Q: Let's start with a phenylalanine. It sits on a helix of the DUF86 domain-containing protein from Actinomycetes, and several side chains of a nanobody gather on it. Which changes to the nanobody make that contact, and the surface around it, better or worse? Here are the two chains, each numbered sequentially as shown.

Target sequence: MSRSVRDRLRDIQTAIGKVYEYRRSLVGPHADMALSAVLREIGVIGEAVNSLPEWATTQRSEIPWRQIAAMRNFLVHEYFNIDASVVEDVIVNDLDPLAVAVEAILANVGDSADPPDI

Starting nanobody: QVQLQESGGGLVQAGGSLRLSCAASGSISDDIFMGWYRQAPGKQREFVAISFGGSAASAGSVKGRFTISRDNAKNTVYLQMNSLEPEDTAVYYCNVFEDDDIYWGQGTQVTVSA

The two are predicted to dock like this:
């Protein structure tokens, strides 16, 4: 079953939102569980990015799309060496800019004239 | 195969600075992760910093003191180490992570004296 480019961009947005939610738990008694949840969502982001067509990603070529797609593999390899500082750097340096870029691409792909609630 | 050439280690007094460099050669893609790890005597190798896609991430123990940077045209990564402390004494290893493959350098000794 195929998914549209819009669906994949929304999957990225949803997954980034979940990383933001799990972020607060990276320090404290549930840190291992929160880190696992963050890695799961980075994996979702990577799969969605890998499925994007070139015409979508080239709209925001400043984003390191291929490295973001590969980031889960790196973080899983370093799972026992990663701390909240590493995840915070990933959020600030990569996920925050990605969220902005995805929103911009969605606006270009999206057809805001449809739905009727206008 | 990827080959790594490290340099810049040495002996320095506490509070001092060193700059490590590591050049990668061979068949490598533009999408590689390059980073630094360290291993103190009797301890496991630990992550220090990684550079990817114009971005960086570092371990909390070195944040604010160590800065990783990269020259993509030369496939070279640098580690600027400031405010060095005796506990930073270790062998520092460069690595490249590409897809599922990891390549390691030989390591360079950094010794910080009181």
């Amino acid at each position: 079953m195929s998914r549209s480019v819009r669906d994949r961009l929304r999957d990225i947005q949803t997954a980034i939102g979940k990383v933001y939610e799990y972020r607060r738990s990276l320090v404290g008694p549930h840190a291992d569980m929160a880190l696992s949840a963050v890695l799961r969502e980075i994996g979702v982001i990577g799969e969605a990015v890998n499925s994007l067509p070139e015409w979508a990603t080239t709209q925001r070529s400043e984003i390191p799309w291929r490295q973001i797609a590969a980031m889960r593999n790196f973080l899983v390899h370093e799972y026992f060496n990663i701390d909240a500082s590493v995840v915070e750097d990933v959020i600030v340096n990569d996920l925050d800019p990605l969220a902005v870029a995805v929103e911009a691409i969605l606006a270009n792909v999206g057809d805001s004239a449809d739905p009727p609630d206008i | 195969q990827v080959q790594l050439q490290e340099s810049g280690g040495g002996l320095v007094q506490a509070g001092g600075s060193l700059r490590l460099s590591c050049a990668a050669s061979g068949s490598i893609s533009d999408d590689i992760f390059m980073g630094w790890y360290r291993q103190a005597p009797g301890k496991q190798r630990e992550f220090v910093a990684i550079s990817f896609g114009g971005s960086a991430a570092s371990a909390g123990s070195v944040k604010g003191r160590f800065t990783i940077s990269r020259d993509n045209a030369k496939n070279t990564v640098y580690l600027q180490m400031n405010s060095l402390e005796p506990e930073d004494t270790a062998v520092y290893y460069c690595n490249v992570f590409e897809d599922d493959d990891i390549y390691w350098g030989q390591g360079t000794q950094v010794t910080v004296s009181a």

A: That phenylalanine is the target's F74. In the starting pose it meets the binder's F33 from CDR1, I50 from CDR2 and F97 from CDR3. Polar and charged target residues surround it: R66 and Q67 on one side, D89, N93 and D94 on another. One caution covers everything that follows: the structures and the effects are all computed, and no experiment has checked them.

Q: The first step makes two CDR2 replacements, F to L at position 52 and S to Y at position 58. The old F52 lies against the target's Q67, M71 and D94, while S58 uses its backbone to hydrogen-bond S85 and D89. What happens?

A: The pair is predicted to leave binding about where it was, so the starting design remains the running best. L52 makes only slight contact with Q67, V90 and D94, but Y58 keeps both backbone bonds. Those bonds don't depend directly on the side chain, which may be why the larger residue is tolerated.

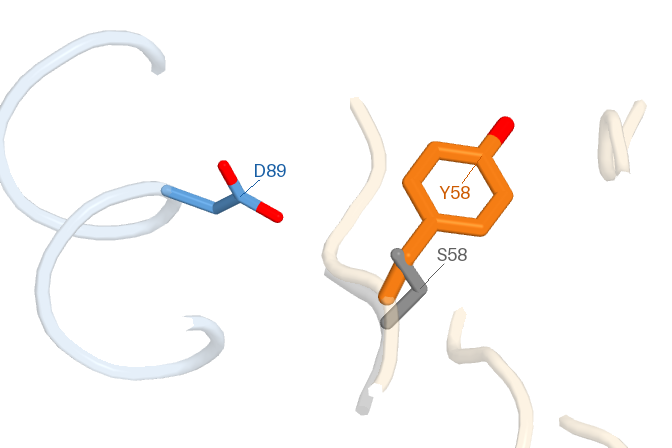
S to Y at position 58, near the target's D89; the old side chain is gray, the new one orange and the target blue. Each close-up shows one of several predicted models, with close polar atoms joined by dashes; the description keeps to bonds found in a majority of the models.

Q: Next, again from the starting design, G to W at position 53 and A to K at position 56. G53 lightly touches the target's P64 and Q67, and A56 makes a backbone hydrogen bond to N93. Does either larger side chain matter?

A: No real change in affinity is expected, and the running best stands. W53 now lies on Q67, and K56 keeps the backbone bond to N93. The added bulk finds little new to hold, which would fit the flat result.

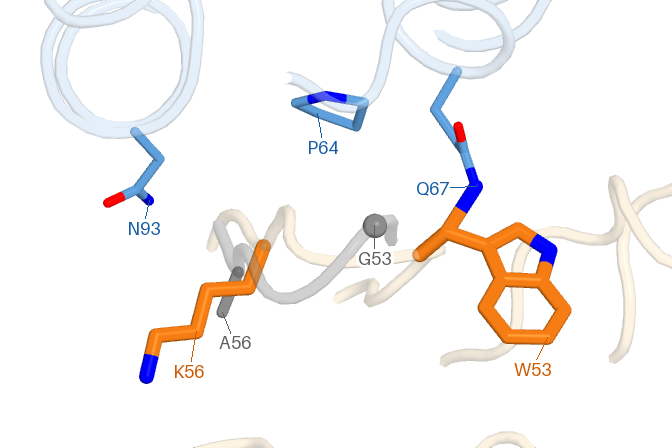
G to W at position 53 and A to K at position 56, with the target's P64, Q67 and N93.

Q: This step replaces F with K at position 33 in CDR1 and D with P at position 100 in CDR3. F33 covers the target's Q67, A70 and F74, and D100 merely grazes N73. How does that go?

A: The pair is much less likely to bind, by the model, and is dropped. No reliable placement emerges for either new residue, so there are no new contacts to read. A charged K is a poor substitute for an aromatic ring against F74 and A70, a likely part of the loss, though P100 came along too.

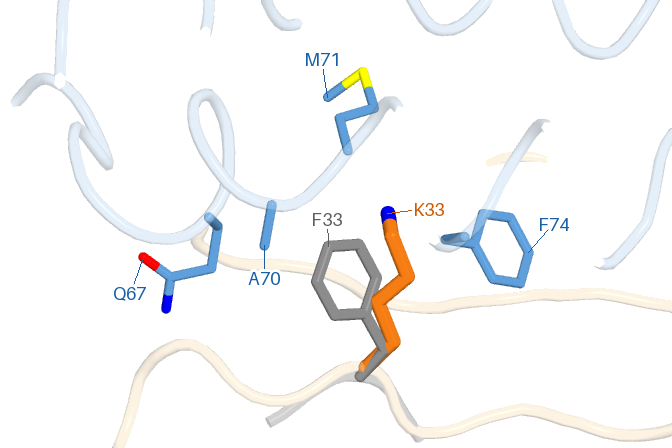
F to K at position 33, laid onto the earlier design's pose, near the target's Q67, A70, M71 and F74.

Q: Back on the starting design, D becomes S at position 30 in CDR1 and S becomes V at position 58. D30 bonds Q67 through its backbone, and S58 bonds S85 and D89 the same way. Is anything lost?

A: Apparently not: the predicted effect is neutral, and the running best is unchanged. S30 and V58 keep every one of those backbone bonds. With the listed contacts preserved, a level result is unsurprising.

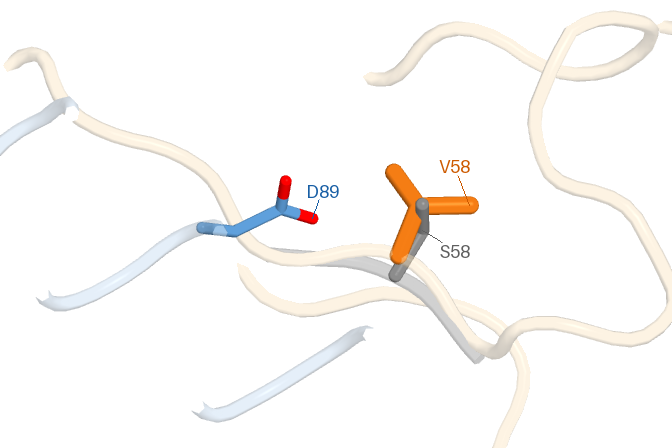
S to V at position 58, near the target's D89.

Q: Now F to T at position 33, together with S to L at position 55 in CDR2. F33 has the same hydrophobic contacts as before, and S55 hydrogen-bonds the target's D94 with its side chain. What does the model say?

A: Binding is predicted to weaken greatly, so the step is rejected. Neither new residue has a dependable position. T33 is smaller and less greasy than F, and L55 cannot hydrogen-bond D94 through its side chain. Either could contribute, and the pair doesn't separate them.

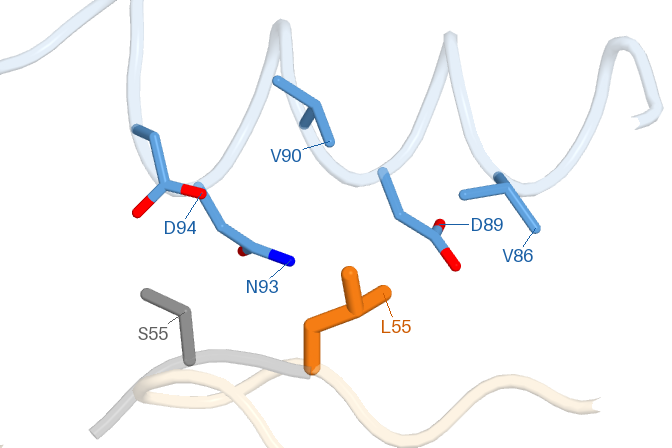
S to L at position 55, with the target's V86, D89, V90, N93 and D94.

Q: The next replacements are A to E at position 56 and S to T at position 58, both on residues whose backbones bond the target: A56 to N93, S58 to S85 and D89. Does a negative charge hurt here?

A: Not visibly. Affinity is expected to hold steady, and the running best carries on. E56 and T58 retain the same backbone bonds, and neither side chain gains a listed contact. Perhaps E56 simply points its charge where it matters little.

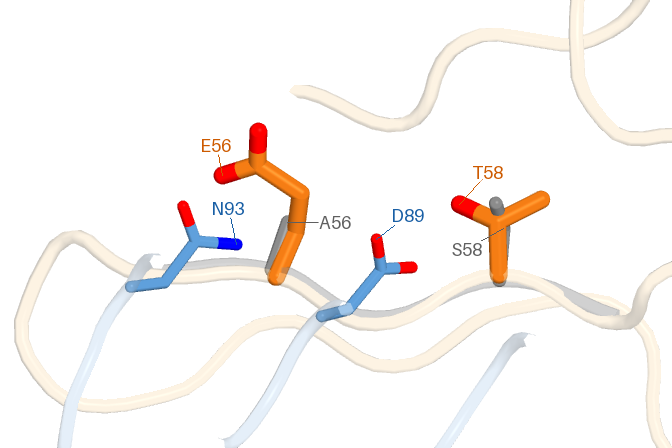
A to E at position 56 and S to T at position 58, near the target's D89 and N93.

Q: W returns at position 53 in place of G, this time with Y for S at position 58. G53 only skims P64 and Q67, and S58 has its two backbone bonds. Does this pairing behave differently?

A: It is predicted neither to improve nor to impair binding, so the starting design is still the one to beat. W53 lies against P64 and Q67 and adds a backbone bond to Q67, while Y58 keeps its own bonds. The contacts alone don't explain why these additions bring no gain.

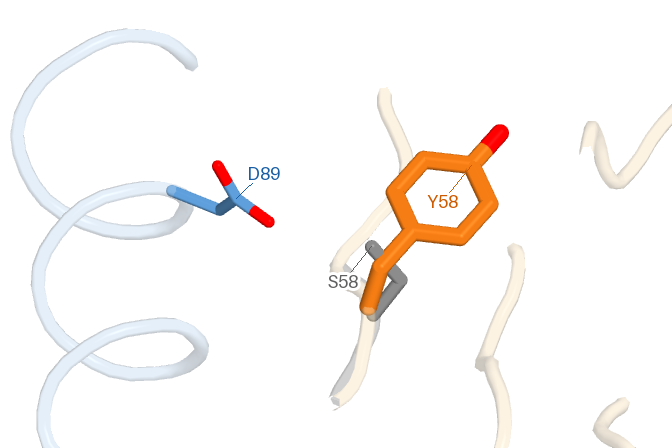
S to Y at position 58, near the target's D89.

Q: F to L at position 52 comes back, now with A to P at position 57. F52 touches the target's Q67, M71 and D94; A57 sits against V86 and D89. Does the new partner change the story?

A: This time the pair is predicted to strengthen binding, and it becomes the running best. L52 settles on M71 and F74, and P57 keeps A57's contacts. Elsewhere, G54 gains a backbone bond to D94 and S55 a side-chain bond to the backbone of D89, while A56 loses its bond to N93. The salt bridge to R66 passes from D31 to D30. L52's hydrophobic contacts plausibly help, but the credit belongs to the pair.

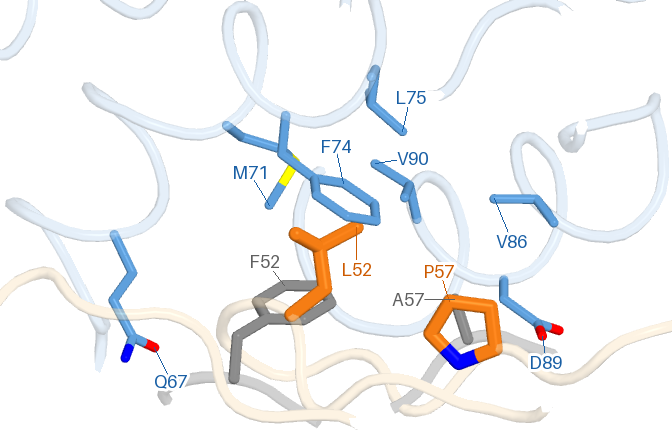
F to L at position 52 and A to P at position 57, among target residues including M71, F74, V86 and D89.

Q: Building on that design, S becomes V at position 58 and D becomes N at position 100. Both old residues have only faint contacts, S58 with D89 and D100 with N73. Can such marginal positions matter?

A: Together they are expected to enhance affinity, and both are carried forward. N100 now rests on N73, V58 lightly meets V86, and the neighboring A56 gains a backbone bond to D89. Removing a charge beside N73 may help, but the pair doesn't show which replacement counts.

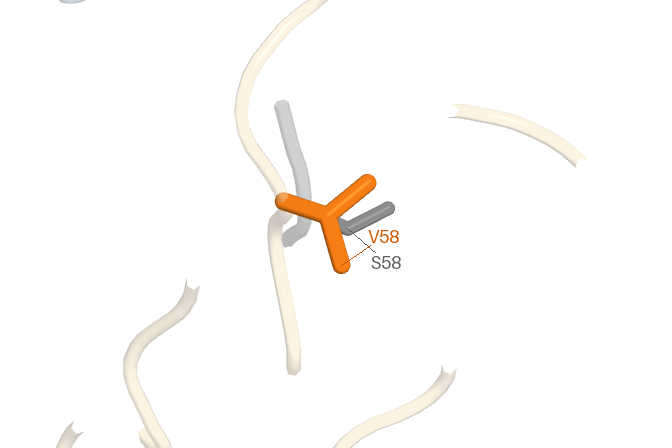
S to V at position 58, with no target residue close enough to be drawn.

Q: From this new running best, I to Y at position 50 and G to W at position 54, both in CDR2. I50 lies on F74, and G54 bonds D94 through its backbone. Are two aromatics welcome?

A: The predicted effect is negative, so neither is kept. Y50 still meets F74, and W54 reaches E62 and P64 while keeping the backbone bond to D94. However, L52 loses its contact with M71. Crowding from the larger rings is one possible reason.

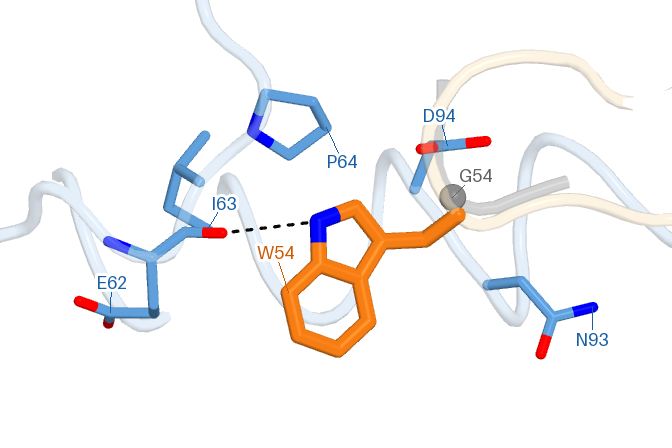
G to W at position 54, with the target's E62, I63, P64, N93 and D94.

Q: Position 54 changes again, G to L, alongside G to A at position 53. In the running best, G53 has a backbone bond to Q67 and G54 one to D94. What do these smaller hydrophobic side chains do?

A: The two are more likely to bind, by the model, and become part of the running best. A53 lies against Q67 and I68; L54 reaches P64 and P97 and keeps the bond to D94. S55 and A56 give up some contacts with D89 and V90. The new hydrophobic contact probably outweighs that, though the pair shares the credit.

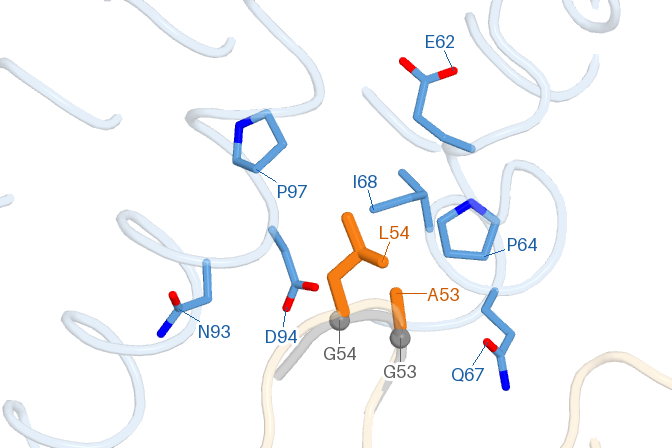
G to A at position 53 and G to L at position 54, with target residues including P64, Q67, I68, D94 and P97.

Q: Then S to W at position 55 and A to K at position 56. S55 touches D89 and N93 and bonds D94 with both backbone and side chain; A56 just brushes D89. Could W and K use this acidic patch better?

A: Binding is predicted to weaken severely, and the step is discarded. Neither residue is placed with any confidence. W55 is far bulkier than S, which may not suit so close a contact. K56 could also contribute.

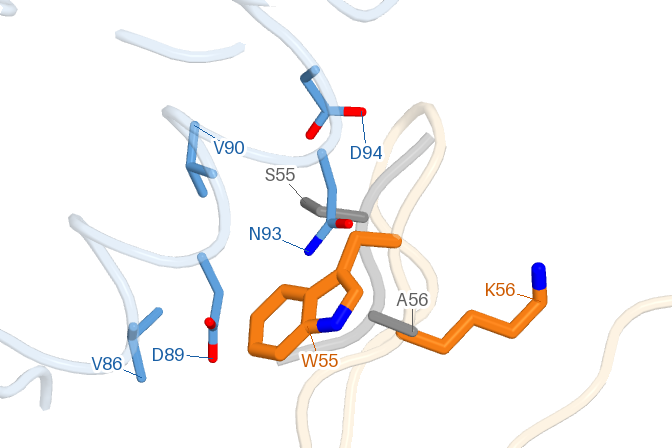
S to W at position 55 and A to K at position 56, near the target's V86, D89, V90, N93 and D94.

Q: What about L to F at position 52, restoring the starting residue, with P to L at position 57? L52 sits on M71 and F74, and P57 on V86 and D89.

A: Affinity is expected to fall sharply, so L52 and P57 stay. F52 meets M71 and V90 but not F74, and L57 keeps only D89. A53 also leaves I68, and S55 loses its backbone bond to D94. The new side chains seem to fit the altered loop less well, with no way to divide the blame.

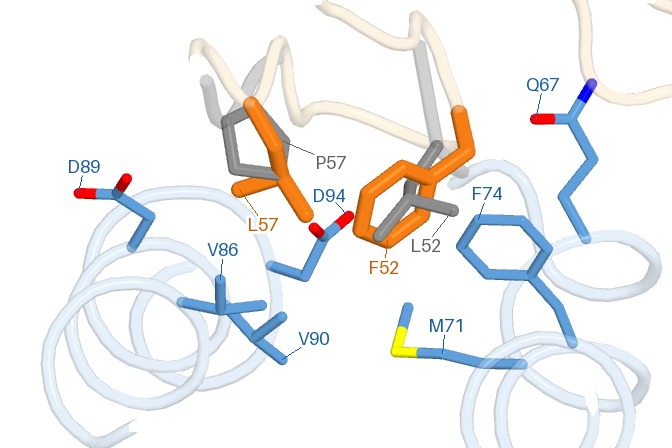
L to F at position 52 and P to L at position 57, among target residues including M71, F74, V86, D89 and V90.

Q: Now S to R at position 55, with D to E at position 99 in CDR3. S55 has its bonds to D94, and D99 barely reaches N73. Shouldn't a positive charge like D89 and D94?

A: Charge alone would suggest so, yet the pair is much less likely to bind, by the model, and goes no further. No trustworthy pose shows where R55 or E99 would sit. R is much larger than S, so size may override the favorable charge.

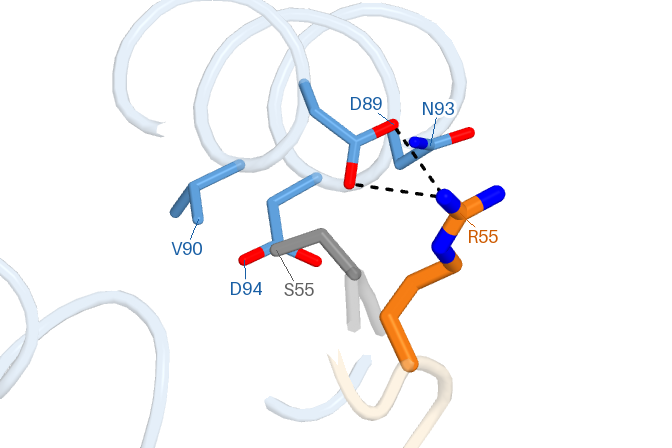
S to R at position 55, near the target's D89, V90, N93 and D94.

Q: This step makes two hydrophobic positions polar: L to S at 52 and L to T at 54. L52 covers M71 and F74; L54 covers P64 and P97 and bonds D94 through its backbone. Does polarity pay?

A: It is predicted to impair binding badly, and the running best holds. S52 has only faint contact with Q67 and D94. T54 keeps P64 and bonds D94, but loses P97. Lost hydrophobic contact is the likely reason, shared between the two positions.

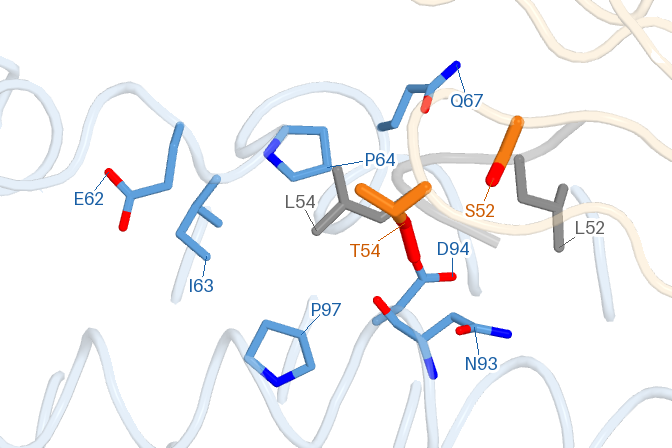
L to S at position 52 and L to T at position 54, with target residues including P64, Q67, D94 and P97.

Q: And I to E at position 50 with L to Y at position 52? I50 rests on F74, and L52 on M71 and F74.

A: The predicted effect is strongly negative, so both are refused. The model settles on no clear position for either one. A charged E facing F74 is an unpromising exchange, and Y52 is larger and more polar than L.

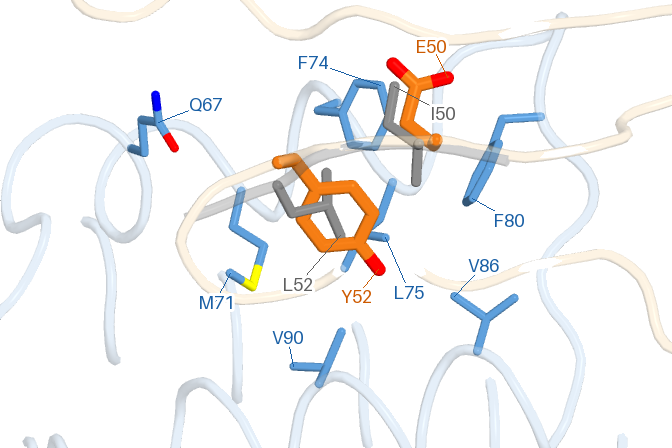
I to E at position 50 and L to Y at position 52, near target residues including M71, F74, V86 and V90.

Q: Which design stands at the end?

A: The one carrying L52, A53, L54, P57, V58 and N100. It is predicted to bind far more strongly than the starting nanobody, and its modelled interface is confident.

Final nanobody: QVQLQESGGGLVQAGGSLRLSCAASGSISDDIFMGWYRQAPGKQREFVAISLALSAPVAGSVKGRFTISRDNAKNTVYLQMNSLEPEDTAVYYCNVFEDNDIYWGQGTQVTVSA

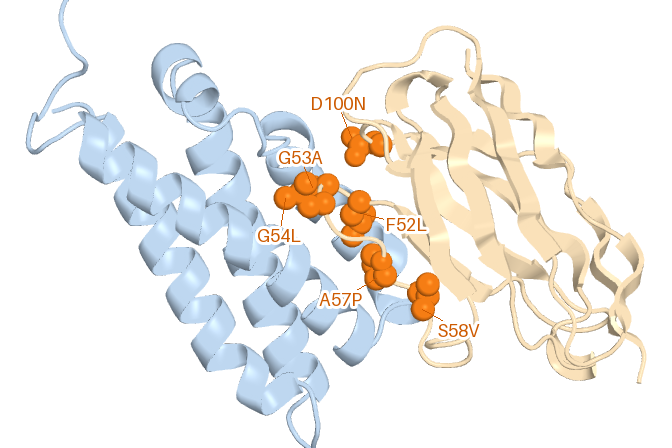
The whole final complex, target pale blue and binder pale orange, with the side chains that differ from the start as orange spheres.

Q: So what does this target want from a binder?

A: Above all, the predictions favor a hydrophobic cluster on F74 and its neighbors A70 and M71. The binder's F33, I50, L52 and F97 supply it. K or T at 33 coincides with large predicted losses, as does S, Y or a return to F at 52 in the improved loop, always with a second replacement present. At 50, Y and E both appear in losing pairs.

Beside that cluster, small or medium hydrophobic residues look best: A53 against Q67 and I68, L54 against P64 and P97, P57 against V86 and D89. W at 53 changes little, while W at 54 appears in a losing pair.

Near D89, N93 and D94, the predictions favor keeping the small, polar S55. L, W and R there all accompany large losses, though never alone. Positions 56 and 58 are more forgiving, since several side chains there leave the prediction level.

At the edges, the final model pairs D31 with R66 and Y37 with E78, and sets I102 on H77. None of those three was varied, so their importance is inferred from contacts only. What to avoid, then, is charge or polarity facing F74, and bulk at position 55.